Interviewer: A glutamate on one helix of the target, a bacterial DUF615 domain-containing protein, meets three residues of a nanobody's CDR3 loop. Here are both chains, numbered sequentially rather than by an antibody scheme.

Target: MISKPEGKTCKMDTDYKSRTQKKNEDKALQSLGEQLVTLSSGQLLTMGLPDELLSAIELVRKIKSHSARRRQIQYIGVLMRQIDPQEIETSLNRIRSGGIRK

Starting nanobody: QVQLQESGGGLVQPGGSLRLSCAASGFTSSIKTMGWFRQAPGKEREFVAASDWDGSRTNYADSVKGRFTISTDNAKNTVYLQMNSLNSGDTAVYYCAASEKILLNPYDESKYDYWGQGTQVTVSS

Predicted structure:
């Protein structure tokens, strides 16, 4: 097969995804959601999150039941599908690099 | 696909007001964010304002805060930019833009999927 002239590989349309790709994306969103839950309220406010998402994250701290907590984190992942996960990762990296420690 | 059409530009005196409109057509149910950008002659295009499609969050460039207001009319699939207290620094071509994602960084023009043709705003003494 002839190699591509750019380092970028020609990929299928982002609208088409295998079952494995969708499962991996869902796991990544859940992992990002779990990371957001560990942030302080001050750190969260620096991210500019939609109000519904911010409220959902804050609610996790009030949930004592393990199963209810898991369901809330899954819901957070659903909300995050409307946001580019790269923007979430960029904000998390900024916070972790010591920009917003307090 | 989504098509955007701006209108409402024109010539105005310093201190005056204009209201820009951006009508969206096509597959408008995919829209999550609307934005306005502007480009003055010889300058790079810059962010002006953005709103989530439901109006719940708005963002403004510092240079326009307090003078410009972005708003939406869902019944007409239209976003507006009310521009008050205009000055010569506001002279530019104004572009409407739309994204299929809620944006945490609406200033980043690379996050917008659809763009209008632009409408000229000229503030002259």
């Amino acid at each position: 097969m002839i190699s591509k002239p750019e380092g970028k590989t020609c990929k299928m349309d982002t609208d088409y995804k295998s079952r494995t790709q969708k499962k991996n994306e869902d796991k990544a969103l859940q992992s990002l959601g779990e990371q957001l839950v560990t942030l302080s309220s001050g750190q969260l406010l620096t991210m500019g999150l939609p109000d519904e998402l911010l409220s959902a994250i804050e609610l996790v701290r009030k949930i004592k039941s393990h199963s209810a907590r898991r369901r809330q984190i899954q819901y957070i992942g659903v909300l995050m599908r409307q946001i580019d996960p790269q923007e979430i990762e960029t904000s998390l990296n900024r916070i972790r690099s010591g920009g917003i420690r307090k | 696909q989504v098509q955007l059409q701006e209108s409402g530009g024109g010539l105005v005196q310093p201190g005056g007001s204009l209201r820009l409109s951006c009508a969206a057509s096509g597959f408008t149910s995919s829209i999550k964010t609307m934005g306005w950008f502007r480009q003055a002659p010889g300058k790079e295009r810059e962010f002006v304002a953005a709103s989530d499609w439901d109006g719940s969050r708005t963002n403004y460039a510092d240079s326009v805060k307090g003078r410009f207001t972005i708003s939406t009319d869902n019944a007409k699939n239209t976003v507006y930019l009310q521009m008050n207290s205009l000055n010569s620094g506001d002279t530019a071509v104004y572009y409407c833009a739309a994204s299929e994602k809620i944006l945490l960084n609406p200033y980043d023009e690379s996050k917008y999927d659809y763009w209008g043709q632009g409408t000229q705003v000229t503030v002259s003494s």

Designer: That glutamate is the target's E87. Every structure and binding outcome here is computed, not measured.

Interviewer: What does D52R+N105S do to the binder?

Designer: D52 in CDR2 has no stable contact, while N105 in CDR3 hydrogen-bonds through its backbone to target E87. The pair is predicted to improve binding and becomes the parent. S105 keeps that bond, and R52 gains one to the target's G48 backbone. Arginine's reach may help, though neither edit is tested alone.

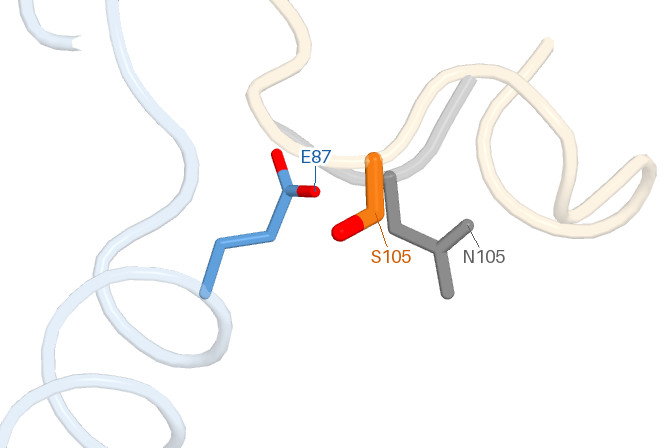
N105S beside target E87, with the old binder overlaid on the new pose, the old side chain gray, the new orange and the target blue. These views use one predicted model apiece and draw its polar contacts as dashes; a bond that most other predictions lack is treated as absent in the text.

Interviewer: And I102H+K111S, both in CDR3?

Designer: I102 rests against target P50 and Q82, pairing backbones with Q82, and K111 forms a salt bridge with target D84. The edits are predicted to impair binding. H102 keeps those contacts and adds a hydrogen bond to Q82, but S111 loses the bridge, perhaps the greater cost.

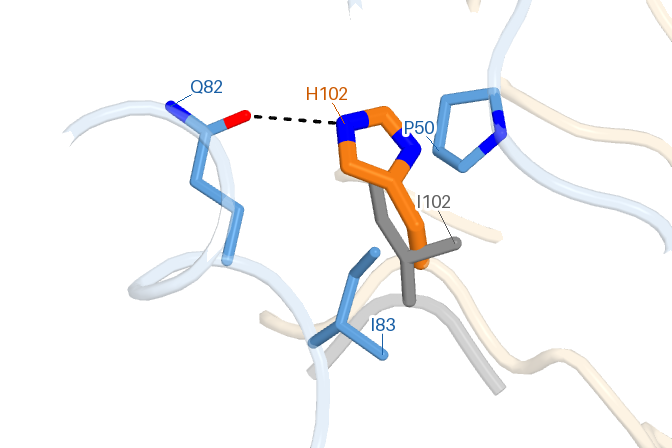
I102H with target P50, Q82 and I83.

Interviewer: What about L104F+S110P?

Designer: In CDR3, L104 nestles against target L49, I83 and E87, with a backbone hydrogen bond to E87; S110 has no lasting contact. This round is predicted to destabilize the complex greatly, leaving no reliable pose. The ring may crowd the site, or proline may distort the loop.

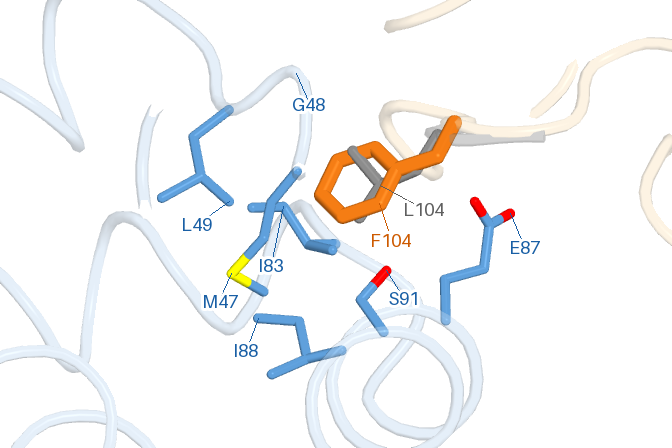
L104F among target residues including L49, I83 and E87.

Interviewer: How does K32R+K101G fare?

Designer: K32 in CDR1 leans on target Q82. K101 in CDR3 lies against Q82 and I83 and hydrogen-bonds to the target's R81 backbone. Together the edits are predicted to impair binding severely, and the placement becomes uncertain. Glycine removes a side chain and may loosen the loop, but R32 could contribute too.

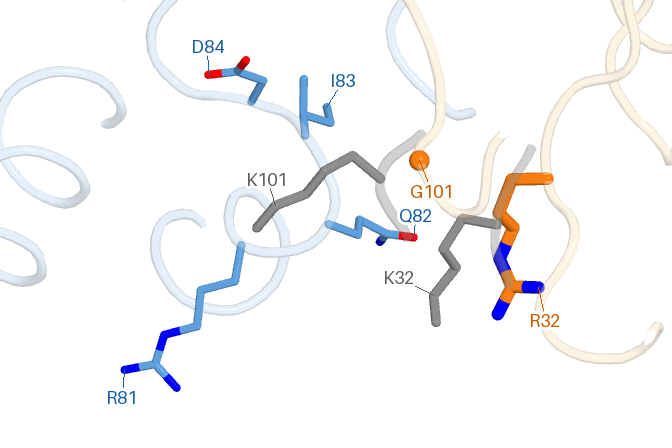
K32R+K101G near target R81, Q82, I83 and D84.

Interviewer: Take L104Y+K111T.

Designer: L104 covers the target's L49 and I83 patch, and K111 pairs with its D84. Replacing both is predicted to destabilize the complex sharply. No dependable pose emerges, so a bulky ring and a missing charge are only suspects.

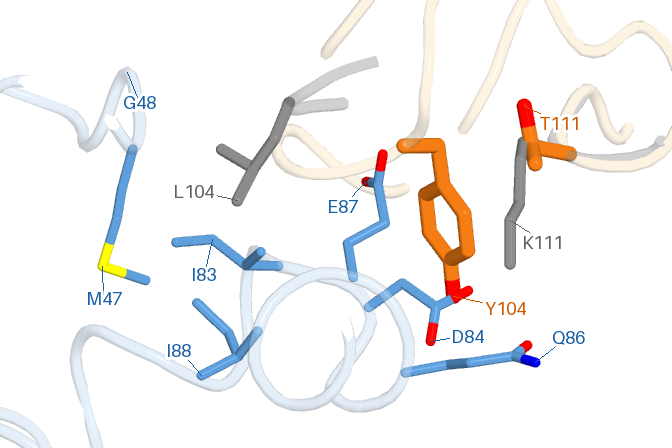
L104Y+K111T overlaid on the parent's pose, near target I83, D84 and E87.

Interviewer: And L104I+E109N?

Designer: L104 touches target L49, I83 and E87, whereas E109 in CDR3 has no steady partner. The pair is predicted to impair binding. N109 also finds none, and I104 keeps I83 and E87 but loses L49. Branching nearer the backbone may fit this patch less well.

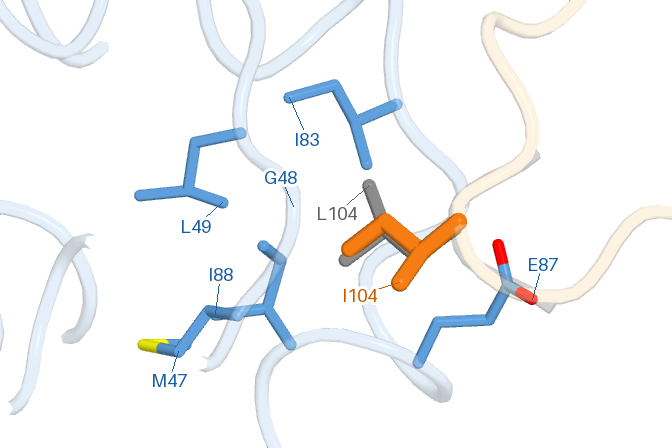
L104I with target residues including L49, I83 and E87.

Interviewer: What happens with K32Y+R57H?

Designer: K32 contacts target Q82, and R57 in CDR2 hydrogen-bonds to the target's G48 backbone. This combination is predicted to destabilize the complex. Y32 adds a hydrogen bond to Q82, while H57 trades G48 for the L49 backbone and touches P50. Binder S105 loses its bond to E87 and K101 its contact with Q82, which may offset the gains.

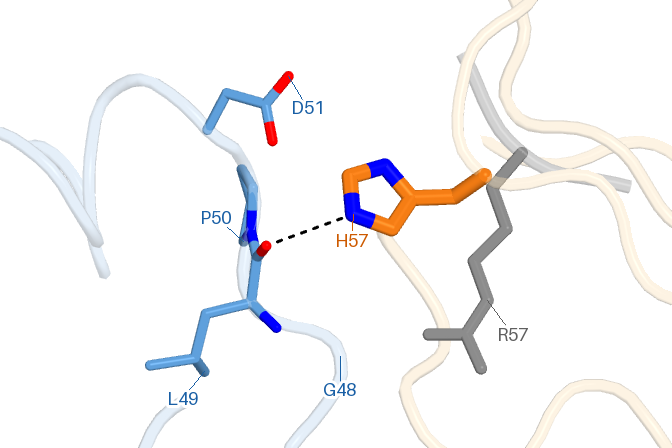
R57H beside target G48, L49, P50 and D51.

Interviewer: What of S105R alone?

Designer: S105 offers only its backbone bond to target E87. Arginine is predicted to leave binding essentially unchanged, so the parent stays. It adds a salt bridge to E87 and rests on E87 and T90; the contacts don't explain why that brings no gain.

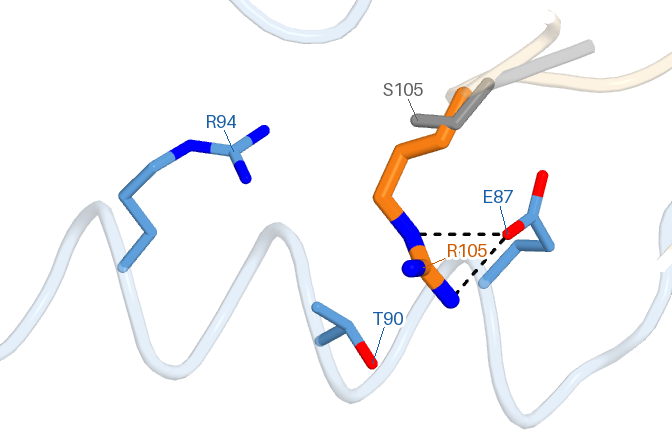
S105R with target E87, T90 and R94.

Interviewer: And L103E?

Designer: L103 in CDR3 only grazes target E87. The edit is predicted to impair binding greatly. It sets one negative charge beside another, and the pose shifts, with binder K111 now bridging to E87. Repulsion is the likely cause.

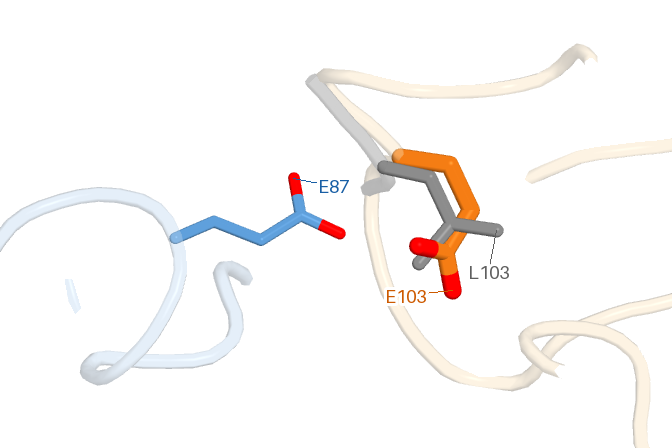
L103E next to target E87.

Interviewer: How about L104A?

Designer: The leucine sits against target L49, I83 and E87. Trimming it is predicted to destabilize the complex severely, and no trustworthy pose remains. This single edit isolates the side chain, suggesting that the hydrophobic patch needs more than a methyl group.

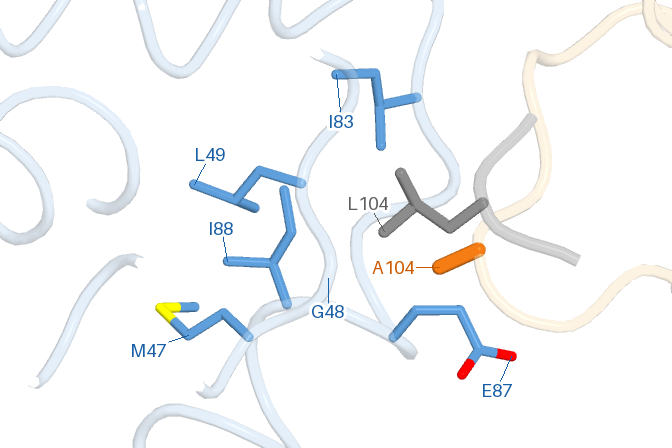
L104A amid target residues including L49, I83 and I88.

Interviewer: What does S105Q+E109Q give?

Designer: S105 has its backbone bond to target E87, and E109 has no regular contact. The pair is predicted to improve binding and becomes the parent. Q105 keeps that bond, adds one to E87's backbone, and lies against E87 and T90, while binder L104 gains target I88. A closer fit may be responsible, though Q109, still without contacts, also removes a negative charge.

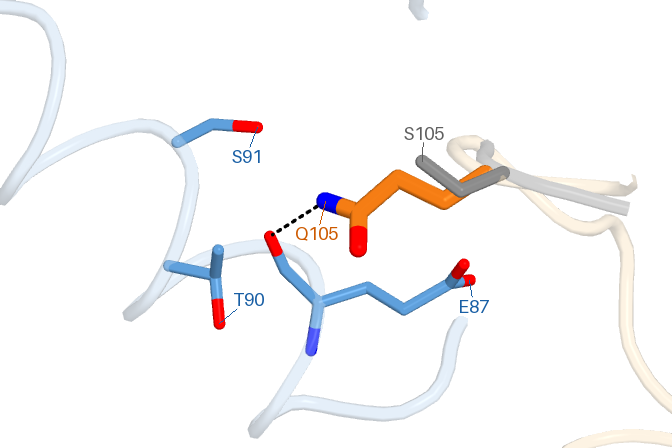
S105Q with target E87, T90 and S91.

Interviewer: And K101F+L104Y?

Designer: K101 engages target R81, Q82 and I83, and L104 touches L49, I83, E87 and I88. The two rings are predicted to impair binding drastically, with no credible pose. Crowding is plausible, and phenylalanine has no side-chain donor for R81's backbone.

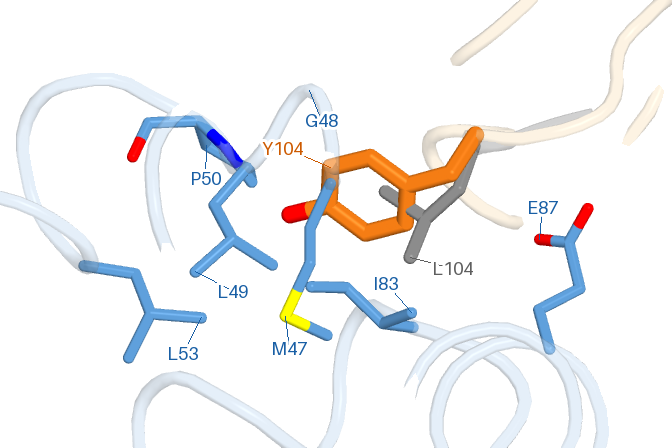
L104Y overlaid on the parent's pose, near target L49, I83 and E87.

Interviewer: Consider I102L+L104M.

Designer: I102 lies on target P50 and Q82, and L104 on the neighboring hydrophobic patch. These edits are predicted to destabilize the complex greatly. Yet both residues keep their contacts, and M104 adds target M47. Only binder K111's contact with E87 disappears, so the contacts hardly explain so large a drop.

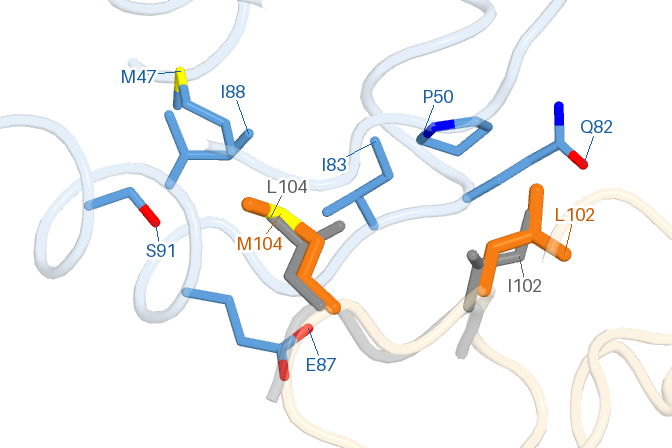
I102L+L104M with target residues including M47, P50, Q82 and I83.

Interviewer: What about L103G+L104I?

Designer: L103 brushes target E87, while L104 spans L49, I83, E87 and I88. The pair is predicted to impair binding severely, and the pose is unresolved. Isoleucine's earlier round was milder, so glycine may add harmful flexibility, although the parent and companion edit differed.

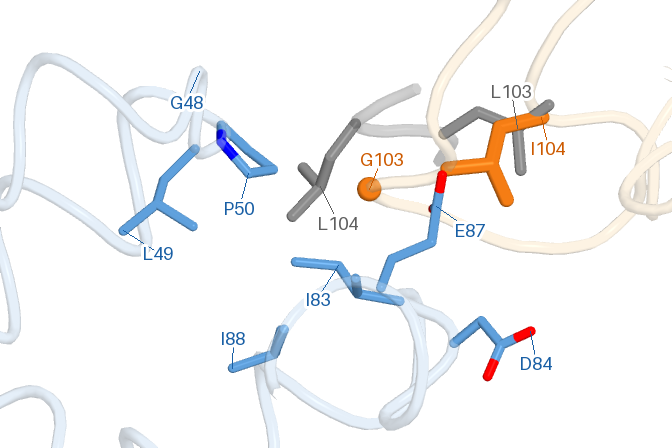
L103G+L104I overlaid on the parent's pose, near target L49, I83 and E87.

Interviewer: And R52N+R57L in CDR2?

Designer: Both arginines hydrogen-bond to the target's G48 backbone. Exchanging them is predicted to destabilize the complex substantially. N52 makes no stable contact and L57 merely rests on P50, so losing both bonds probably costs CDR2 its hold.

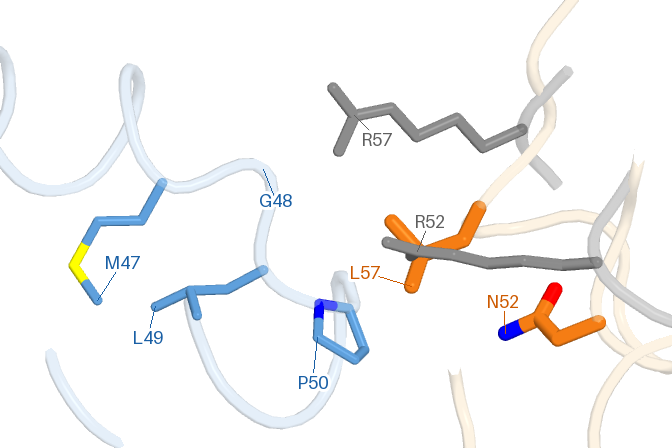
R52N+R57L beside target M47, G48, L49 and P50.

Interviewer: What does Q105Y do?

Designer: Q105 hydrogen-bonds to target E87 and lies against E87 and T90. Tyrosine is predicted to improve binding and is carried forward. It gives up one bond to E87 but keeps the one from its own backbone, extends its packing to R94 and hydrogen-bonds to S91. A broad ring with a polar tip seems to suit this helix face.

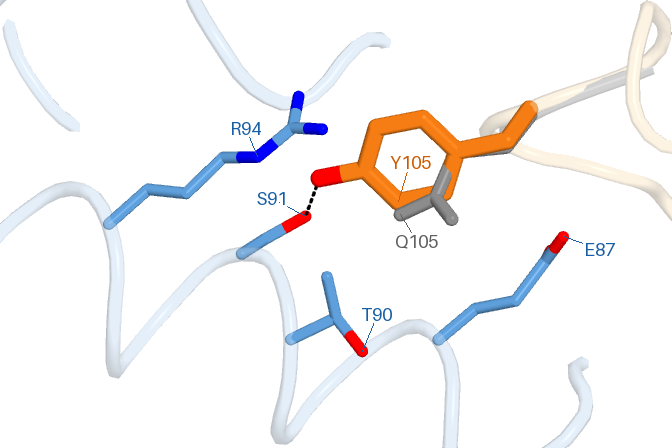
Q105Y against target E87, T90, S91 and R94.

Interviewer: Which design is best overall?

Designer: That one, carrying D52R+N105Y+E109Q relative to the start. It is predicted to improve binding greatly over the starting nanobody, with a confidently modelled interface.

Final nanobody: QVQLQESGGGLVQPGGSLRLSCAASGFTSSIKTMGWFRQAPGKEREFVAASRWDGSRTNYADSVKGRFTISTDNAKNTVYLQMNSLNSGDTAVYYCAASEKILLYPYDQSKYDYWGQGTQVTVSS

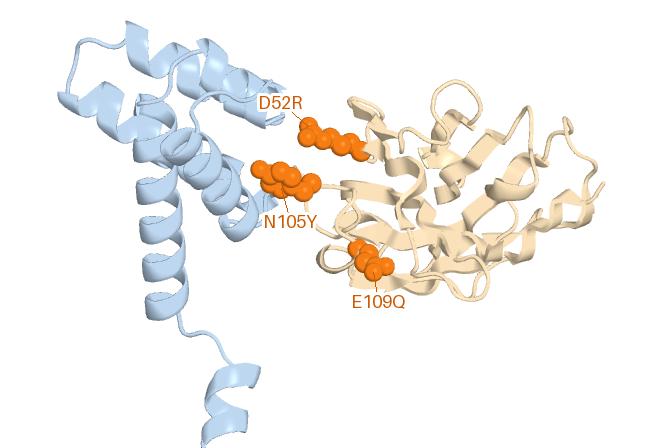
The final complex, with the target pale blue, the binder pale orange and side chains differing from the start as orange spheres.

Interviewer: So what does this target want from a binder?

Designer: The predictions favor leucine at binder position 104, against target L49 and I83, and tyrosine at 105 along the helix, both bonding to E87 through their backbones. They favor long, positive side chains around these: R52 and R57 for the target's G48 backbone, K101 for its R81 backbone and K111 for D84. Binder I102 supplies hydrophobic contact with target P50 and backbone pairing with Q82. Much of that support comes from paired edits, so individual shares are uncertain. The clearest things to avoid are alanine at 104 and a negative charge at 103, beside target E87. Every other replacement at 104, and glycine at 101 or 103, also appears only in designs with weaker predicted binding.